Client: A loop tyrosine stands out at this site on the target, a type II toxin-antitoxin system RelE/ParE family toxin from Nostoc sp.

The target sequence is: MNTQYLTSFLKDIKALKSTPHFESIKVLAFEEIPNTLSFTEITNIKKLKGYDNAYRIKIGNYRIGIIFDGETIIF

My starting binder, a nanobody, is: QVQLQESGGGLVQPGGSLRLSCAASGTILRKRINGWYRQAPGKERELVASIFPEGIPGYAESVEGRFTISRDNVKNTLYLQMNSLKPEDTAMYYCRDIKTRSWGQGTQVTVSS

Predicted starting complex, target first:
Amino acid sequence: MNTQYLTSFLKDIKALKSTPHFESIKVLAFEEIPNTLSFTEITNIKKLKGYDNAYRIKIGNYRIGIIFDGETIIF
Amino acid sequence: QVQLQESGGGLVQPGGSLRLSCAASGTILRKRINGWYRQAPGKERELVASIFPEGIPGYAESVEGRFTISRDNVKNTLYLQMNSLKPEDTAMYYCRDIKTRSWGQGTQVTVSS
Repeated sequence: MNTQYLTSFLKDIKALKSTPHFESIKVLAFEEIPNTLSFTEITNIKKLKGYDNAYRIKIGNYRIGIIFDGETIIF
Repeated sequence: QVQLQESGGGLVQPGGSLRLSCAASGTILRKRINGWYRQAPGKERELVASIFPEGIPGYAESVEGRFTISRDNVKNTLYLQMNSLKPEDTAMYYCRDIKTRSWGQGTQVTVSS
């Protein structure tokens, strides 16, 4: 899957460096999702209410917001 | 049917500014996630800036601090204010209603001395 990362996500993940979830979130965003073959294969994902192309991915107690524009997953 | 009309591109010197406009019809921009994309020659199209219905913006790292996305809900128009332009910003710029996968014709921005 094509991925792109916005500054708000990059700042948020930098702020999590000292937390136990940092590595799990980093691996999901920069390794697991990019290596996924299609959007339908992403697990622990739900569409956000009130938005047509916004979703969240649950990892532990964290929720990662994404936009899917039909081709690219945008963090 | 959704129609998007980009305007405001042109030739500008490095360090200069331009404001792009996207007039939309057939859709209500404030109800959707909107975005500006760009495509440089030989490269894939990339998202430059996004804006949520609530007005929360997002930016690519390459333009953060220099570009500002905004929306005029009365005119149903999306804007991109581009400051401190660099030659690397040279591209065709497109606005998009992300839900309907609609693309405008694009407006060319060229940053060259």

How do they meet?

Consultant: All structures here are modelled, and binding effects are predicted from them, not measured. Numbering is sequential along each chain. That tyrosine, target Tyr51, touches binder Ile33 in CDR1 and Phe52, Pro53 and Glu54 in CDR2. CDR3 meets target Asp52, Asn53, Ile67 and Asp69, while binder Tyr59 and the framework reach target Gln4, Leu6 and the helix carrying Thr7.

Client: The first design swaps in Ser50Asp and Pro53Ile. Binder Ser50 grazes target Leu6 and Ile67, and Pro53 rests on target Tyr51. Is predicted binding increased, decreased or unchanged?

Consultant: Greatly decreased, with no reliable pose. A charge beside hydrophobic residues may be costly, as may losing proline's rigidity.

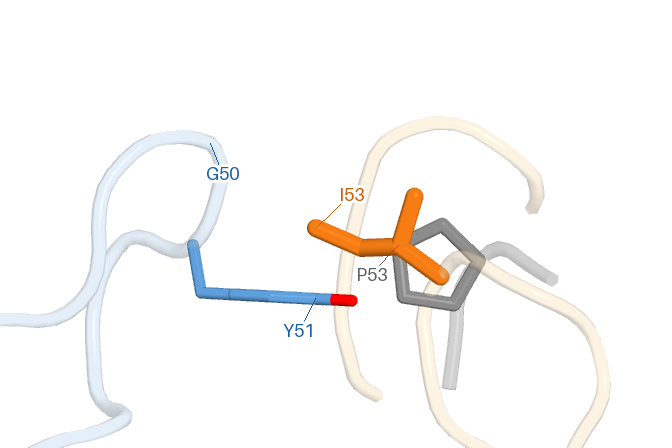
Pro53Ile overlaid on the earlier pose near target Gly50 and Tyr51, with the old side chain gray, the new orange and target residues blue. Each close-up shows one of several predicted models, with close polar atoms joined by dashes; the text counts only contacts that most of the models share.

Client: Binder Arg96 hydrogen-bonds to target Asp69's backbone, and Ile98 contacts target Asn53, Ile67 and Asp69. Does a design with Arg96His and Ile98His lose affinity?

Consultant: Yes, predicted affinity falls sharply, and no convincing complex forms. Histidine may be too short at 96 or too polar at 98.

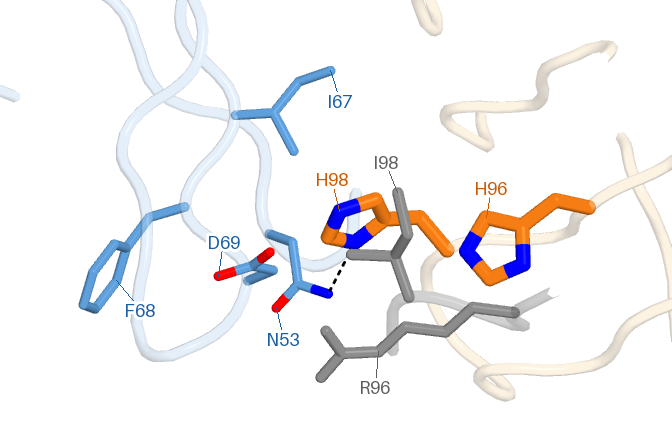
Ile98His and Arg96His beside target Asn53, Ile67, Phe68 and Asp69.

Client: Could Arg96Lys and Ile98Leu, at those same contacts, boost binding together with Arg101Gln? Binder Arg101 has no steady partner.

Consultant: Yes, the predicted boost is large, and this design becomes the incumbent. Lys96 and Gln101 both hydrogen-bond to target Asp69's backbone, Leu98 lies against target Asn53 and Asp69, and binder Tyr59 gains a hydrogen bond to target Thr7. The added bonds plausibly help, though no swap can take sole credit.

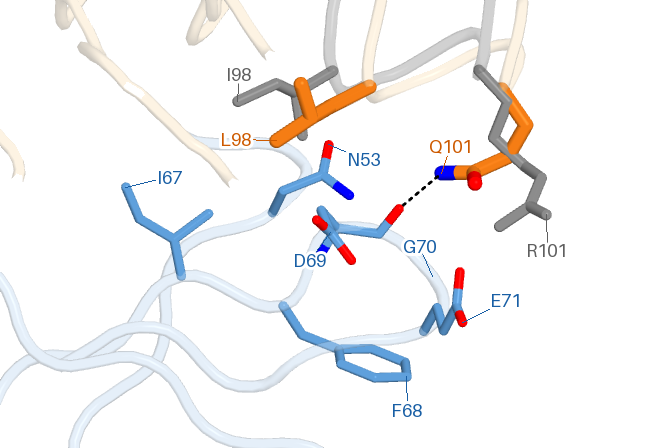
Ile98Leu and Arg101Gln beside target Asn53, Ile67 and Asp69.

Client: Binder Arg32 forms a salt bridge with target Asp52, while Leu98 and Gln101 hold target Asp69. Verdict on Arg32Ser, Leu98Phe and Gln101Lys?

Consultant: Detrimental, as modelled. Phe98 adds contact with target Ile67, but Ser32 and Lys101 find no steady partners, and binder Ile33 leaves target Ala54. Losing glutamine's hydrogen bond is one possible cause.

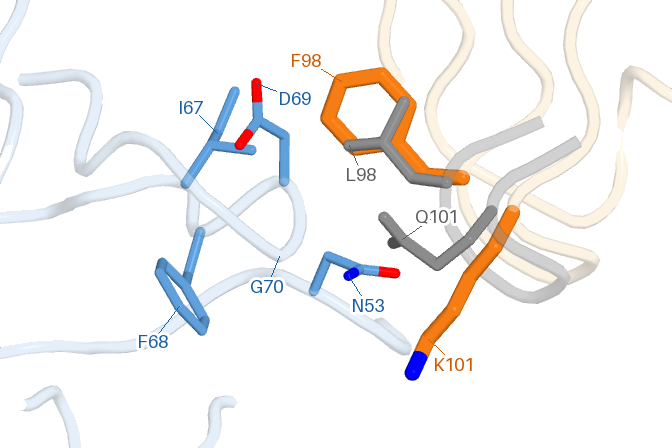
Leu98Phe and Gln101Lys near target Asn53, Ile67 and Asp69.

Client: Binder Phe52 sits against target Tyr51 and Ile67, and Gln101 bonds to target Asp69. How would you characterise Phe52Arg with Gln101Leu?

Consultant: Very unfavourable: predicted binding suffers, and the pose becomes uncertain. Arginine brings charge to a hydrophobic patch and leucine's side chain cannot hydrogen-bond, so either could be responsible.

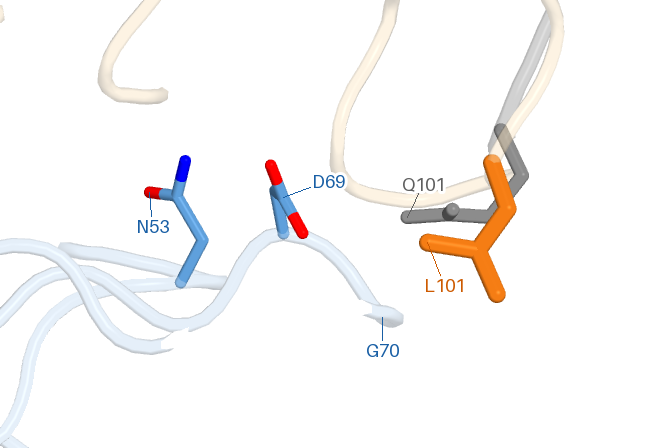
Gln101Leu near target Asn53, Asp69 and Gly70.

Client: Classify Ser50Pro alone, replacing the serine that brushes target Leu6 and Ile67.

Consultant: Predicted binding is essentially unchanged, so the incumbent stays. Pro50 fits against both residues, but binder Ile33 loses target Ala54 and binder Leu47 loses target Leu6, perhaps cancelling the gain.

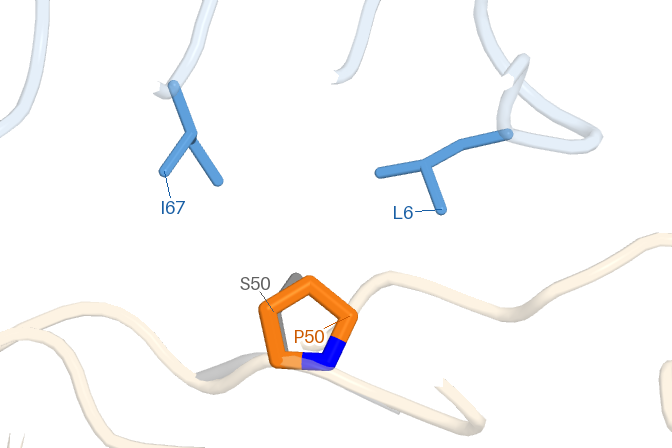
Ser50Pro beside target Leu6 and Ile67.

Client: Binder Ile33 touches target Tyr51, Ala54 and Ile67, and binder Ser50 and Phe52 border that same isoleucine. Do Ile33Val, Ser50Lys and Phe52Leu together cost affinity?

Consultant: Yes, a great deal is predicted to go. No dependable pose emerges. Two smaller side chains may leave gaps, while lysine puts charge near hydrophobic surface.

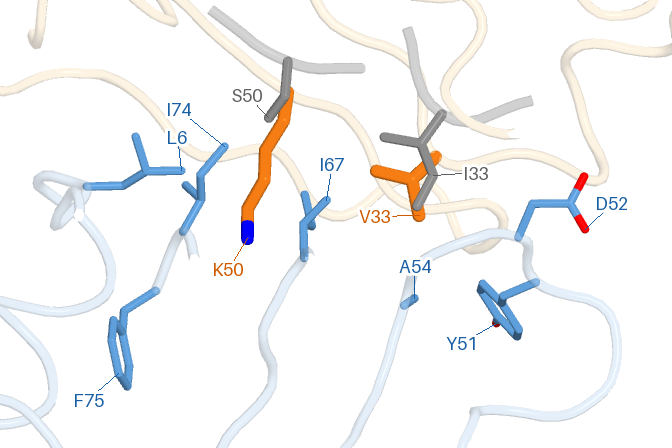
Ile33Val and Ser50Lys near target Leu6, Tyr51, Ala54 and Ile67.

Client: Binder Glu54 leans on and hydrogen-bonds to target Tyr51, and Gly58 skims target Leu6. Could Glu54Leu with Gly58Pro strengthen binding?

Consultant: No, expect much weaker binding. The nanobody cannot be placed reliably. Leucine forfeits the side-chain hydrogen bond, and proline may forbid a backbone shape that glycine allows.

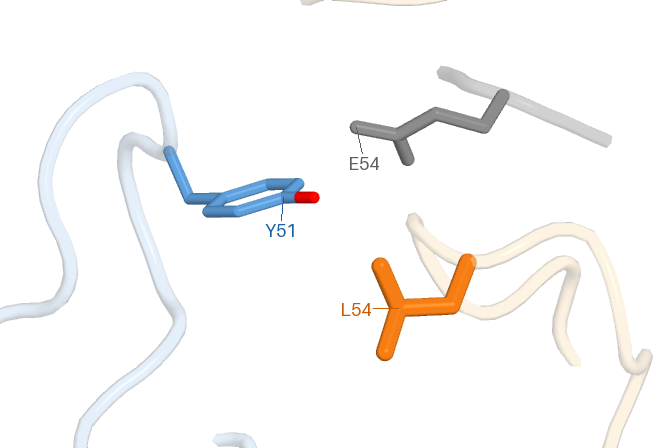
Glu54Leu overlaid on the earlier pose beside target Tyr51.

Client: What is the verdict on Pro53Val with Gly58Pro, at the contacts with target Tyr51 and Leu6 respectively?

Consultant: Strongly detrimental in the prediction, with no settled pose. Both designs containing Gly58Pro fare badly, which casts suspicion on it without isolating it.

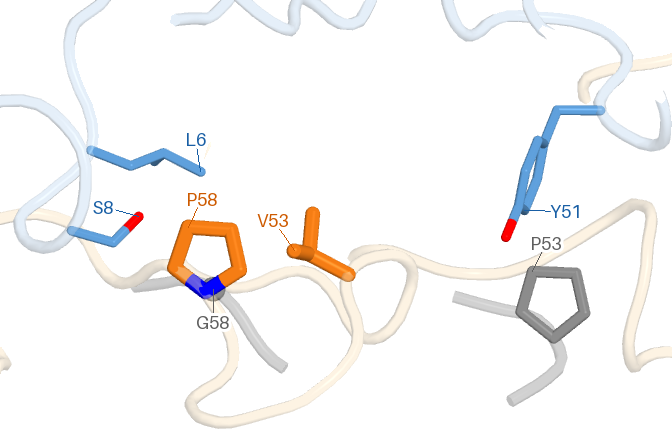
Pro53Val and Gly58Pro overlaid on the earlier pose near target Leu6, Ser8 and Tyr51.

Client: Characterise Arg32Lys with Ile33Asp. The arginine pairs with target Asp52, and the isoleucine nestles among target Tyr51, Ala54 and Ile67.

Consultant: Highly unfavourable for computed binding, leaving no trustworthy interface. Lysine preserves the positive charge, so the likelier problem is aspartate in a hydrophobic setting, where shedding water is expensive.

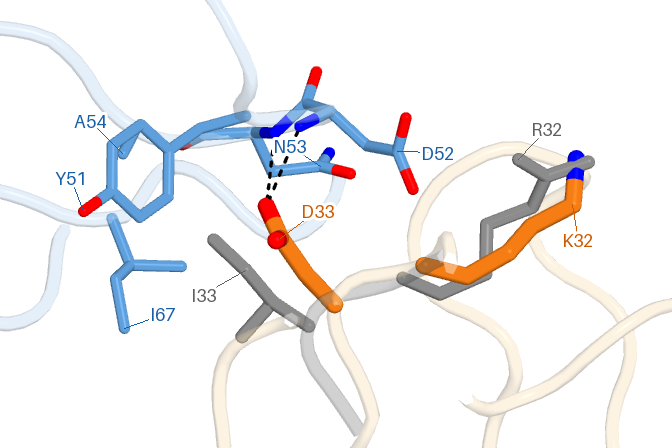
Ile33Asp and Arg32Lys near target Tyr51, Asp52, Ala54 and Ile67.

Client: Next come Arg32Asn, Pro53Trp and Leu98Asn, whose old residues meet target Asp52, Tyr51, and Asn53 plus Asp69, respectively. Does binding rise, fall or hold?

Consultant: It is predicted to fall steeply, without a credible pose. Tryptophan may crowd target Tyr51, or asparagine may replace leucine's packing poorly.

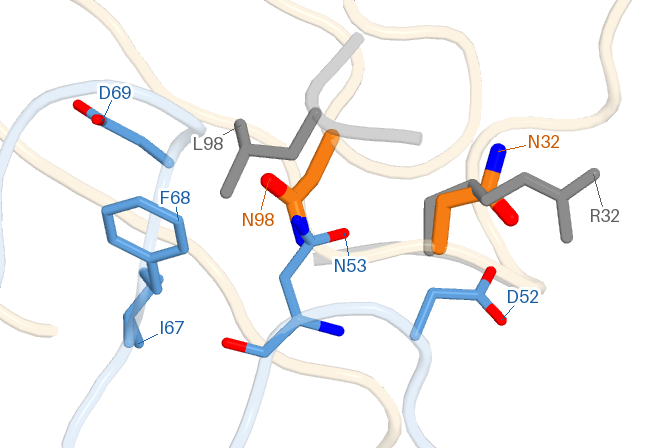
Leu98Asn and Arg32Asn overlaid on the earlier pose near target Asp52, Asn53 and Asp69.

Client: Binder Tyr59 makes backbone hydrogen bonds with target Thr7. Does the Tyr59Gly design lose affinity?

Consultant: Yes, modelled affinity drops. Those bonds survive, but binder Leu47 loses target Leu6, and binder Glu64 loses both target Thr7 and its salt bridge to target Lys11. The tyrosine side chain probably braces this region in a way flexible glycine cannot.

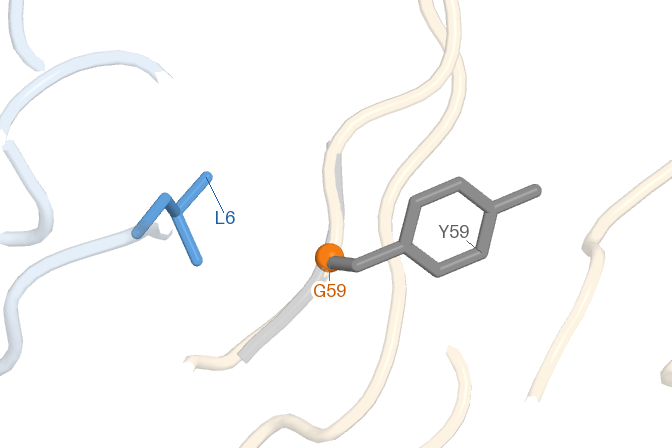
Tyr59Gly beside target Leu6.

Client: Could Ser50Pro with Phe52Tyr boost binding? The serine lightly contacts target Leu6 and Ile67, and the phenylalanine meets target Tyr51 and Ile67.

Consultant: Yes, predicted binding improves, making this the incumbent. Pro50 presses on target Leu6 and Ile67, Tyr52 keeps the ring's partners, and binder Leu47 loses target Leu6. Since Ser50Pro alone is neutral, Phe52Tyr appears to matter, by itself or with the proline. The contacts do not show what its hydroxyl adds.

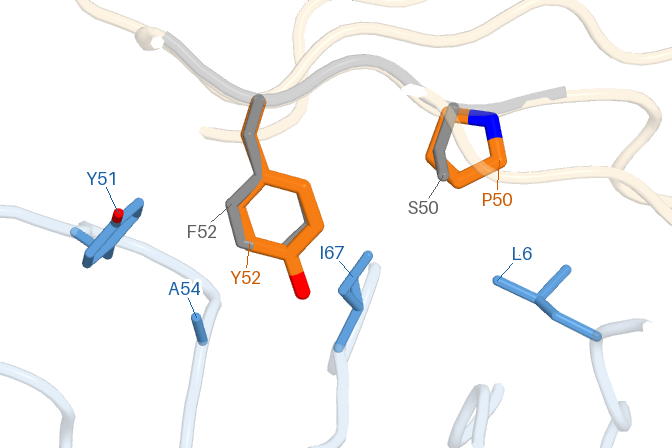
Phe52Tyr and Ser50Pro near target Leu6, Tyr51, Ala54 and Ile67.

Client: Binder Lys96 donates a hydrogen bond to target Asp69's backbone. Verdict on Lys96Tyr?

Consultant: Severely detrimental to predicted binding, with no clear pose. Arginine and lysine both make that bond, so the position seems to suit a long, flexible, positive donor better than a ring.

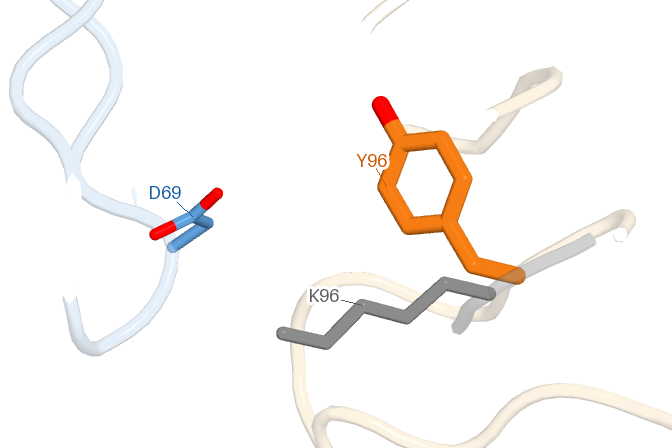
Lys96Tyr beside target Asp69.

Client: Characterise Pro50Ser, Tyr52Leu and Leu98Phe together. The first two positions cover target Leu6, Tyr51 and Ile67, and the third covers target Asn53 and Asp69.

Consultant: Unfavourable: modelled binding suffers. Phe98 additionally reaches target Ile67 and Ile74, but Ser50 and Leu52 make only glancing contact, and binder Tyr59 loses one bond to target Thr7 as binder Glu61 moves against it. Thinner CDR2 packing probably outweighs the gains.

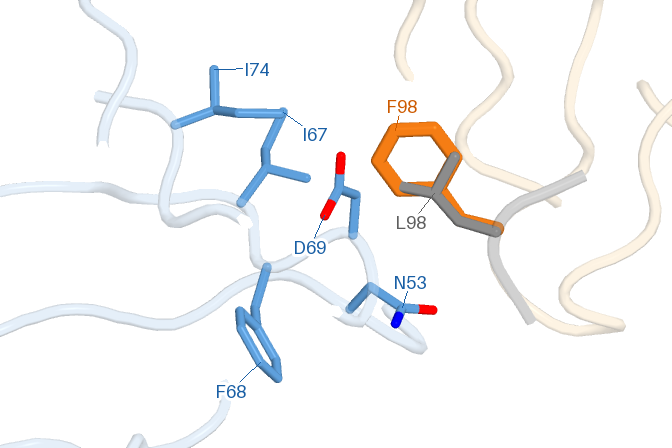
Leu98Phe near target Asn53, Ile67, Asp69 and Ile74.

Client: How would you classify Arg32Ser alone, at the salt bridge with target Asp52?

Consultant: Predicted binding is increased, and this design becomes the incumbent. Ser32 has no lasting contact, binder Ile33 loses target Ala54, and binder Lys99 loses its salt bridge to target Asp52 and its backbone hydrogen bond to target Asn53. These losses do not explain the improvement, but they suggest the salt bridges are dispensable.

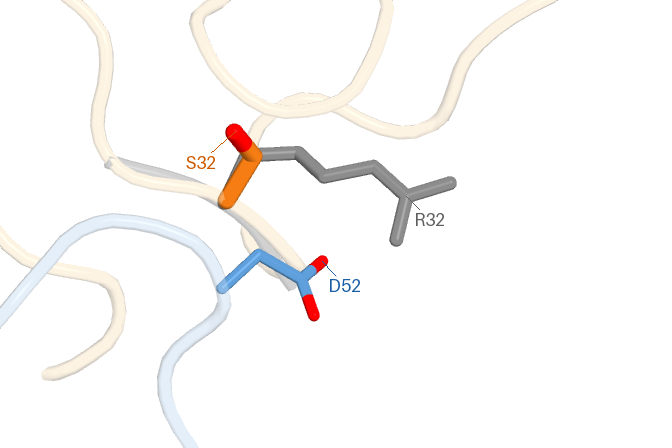
Arg32Ser beside target Asp52.

Client: Binder Leu98 lies on target Asn53 and Asp69, and Gln101 bonds to the latter's backbone. Does Leu98Ile with Gln101Lys lose affinity?

Consultant: Yes, the predicted loss is large. Ile98 adds target Ile67, but Lys101 has no steady partner, binder Lys96 loses its bond to target Asp69, and binder Ile33 leaves target Asn53. Giving up both bonds to that aspartate's backbone is the likely reason.

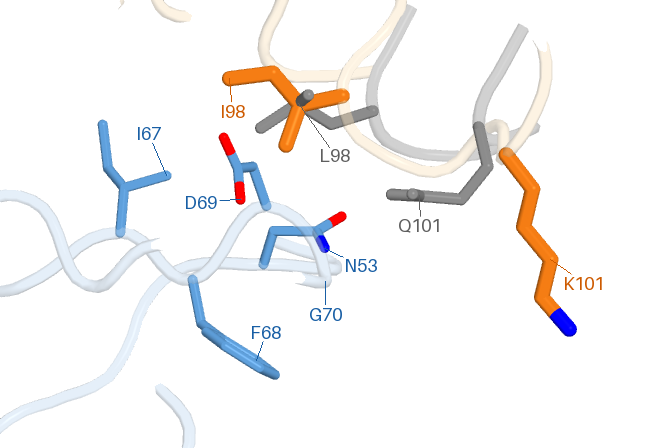
Leu98Ile and Gln101Lys near target Asn53, Ile67 and Asp69.

Client: Which design comes out best overall?

Consultant: The incumbent carrying Arg32Ser, Ser50Pro, Phe52Tyr, Arg96Lys, Ile98Leu and Arg101Gln. It is predicted to bind far better than the start, with a confidently modelled interface.

Its sequence is: QVQLQESGGGLVQPGGSLRLSCAASGTILRKSINGWYRQAPGKERELVAPIYPEGIPGYAESVEGRFTISRDNVKNTLYLQMNSLKPEDTAMYYCKDLKTQSWGQGTQVTVSS

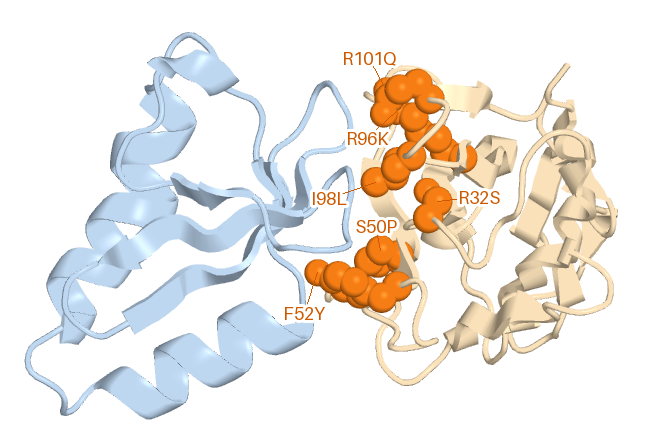
The whole final complex, with the target pale blue, the binder pale orange and side chains that differ from the start as orange spheres.

Client: So what does this target want from a binder?

Consultant: The predictions favor close packing over target Leu6, Tyr51 and Ile67. On the binder, that means hydrophobic Ile33 and an aromatic ring at 52, best as tyrosine alongside Pro50. Binder Pro53, Glu54 and Gly58 look worth keeping, although none is swapped alone, and Tyr59 seems to need its side chain even though it holds target Thr7 through its backbone.

They also favor hydrogen bonds to target Asp69's backbone from binder Lys96 and Gln101, with Leu98 packed alongside and framework Tyr37 bonding to the same aspartate. At binder position 32, small serine is preferred to salt-bridging arginine.

They disfavor designs with charge at binder positions 33, 50 or 52, rings at 96, proline at 58, glycine at 59, or lysine or leucine at 101, though much of that evidence comes from combined swaps. Extra contact at 98 does not appear to make up for weakening the hold on target Tyr51 or Asp69.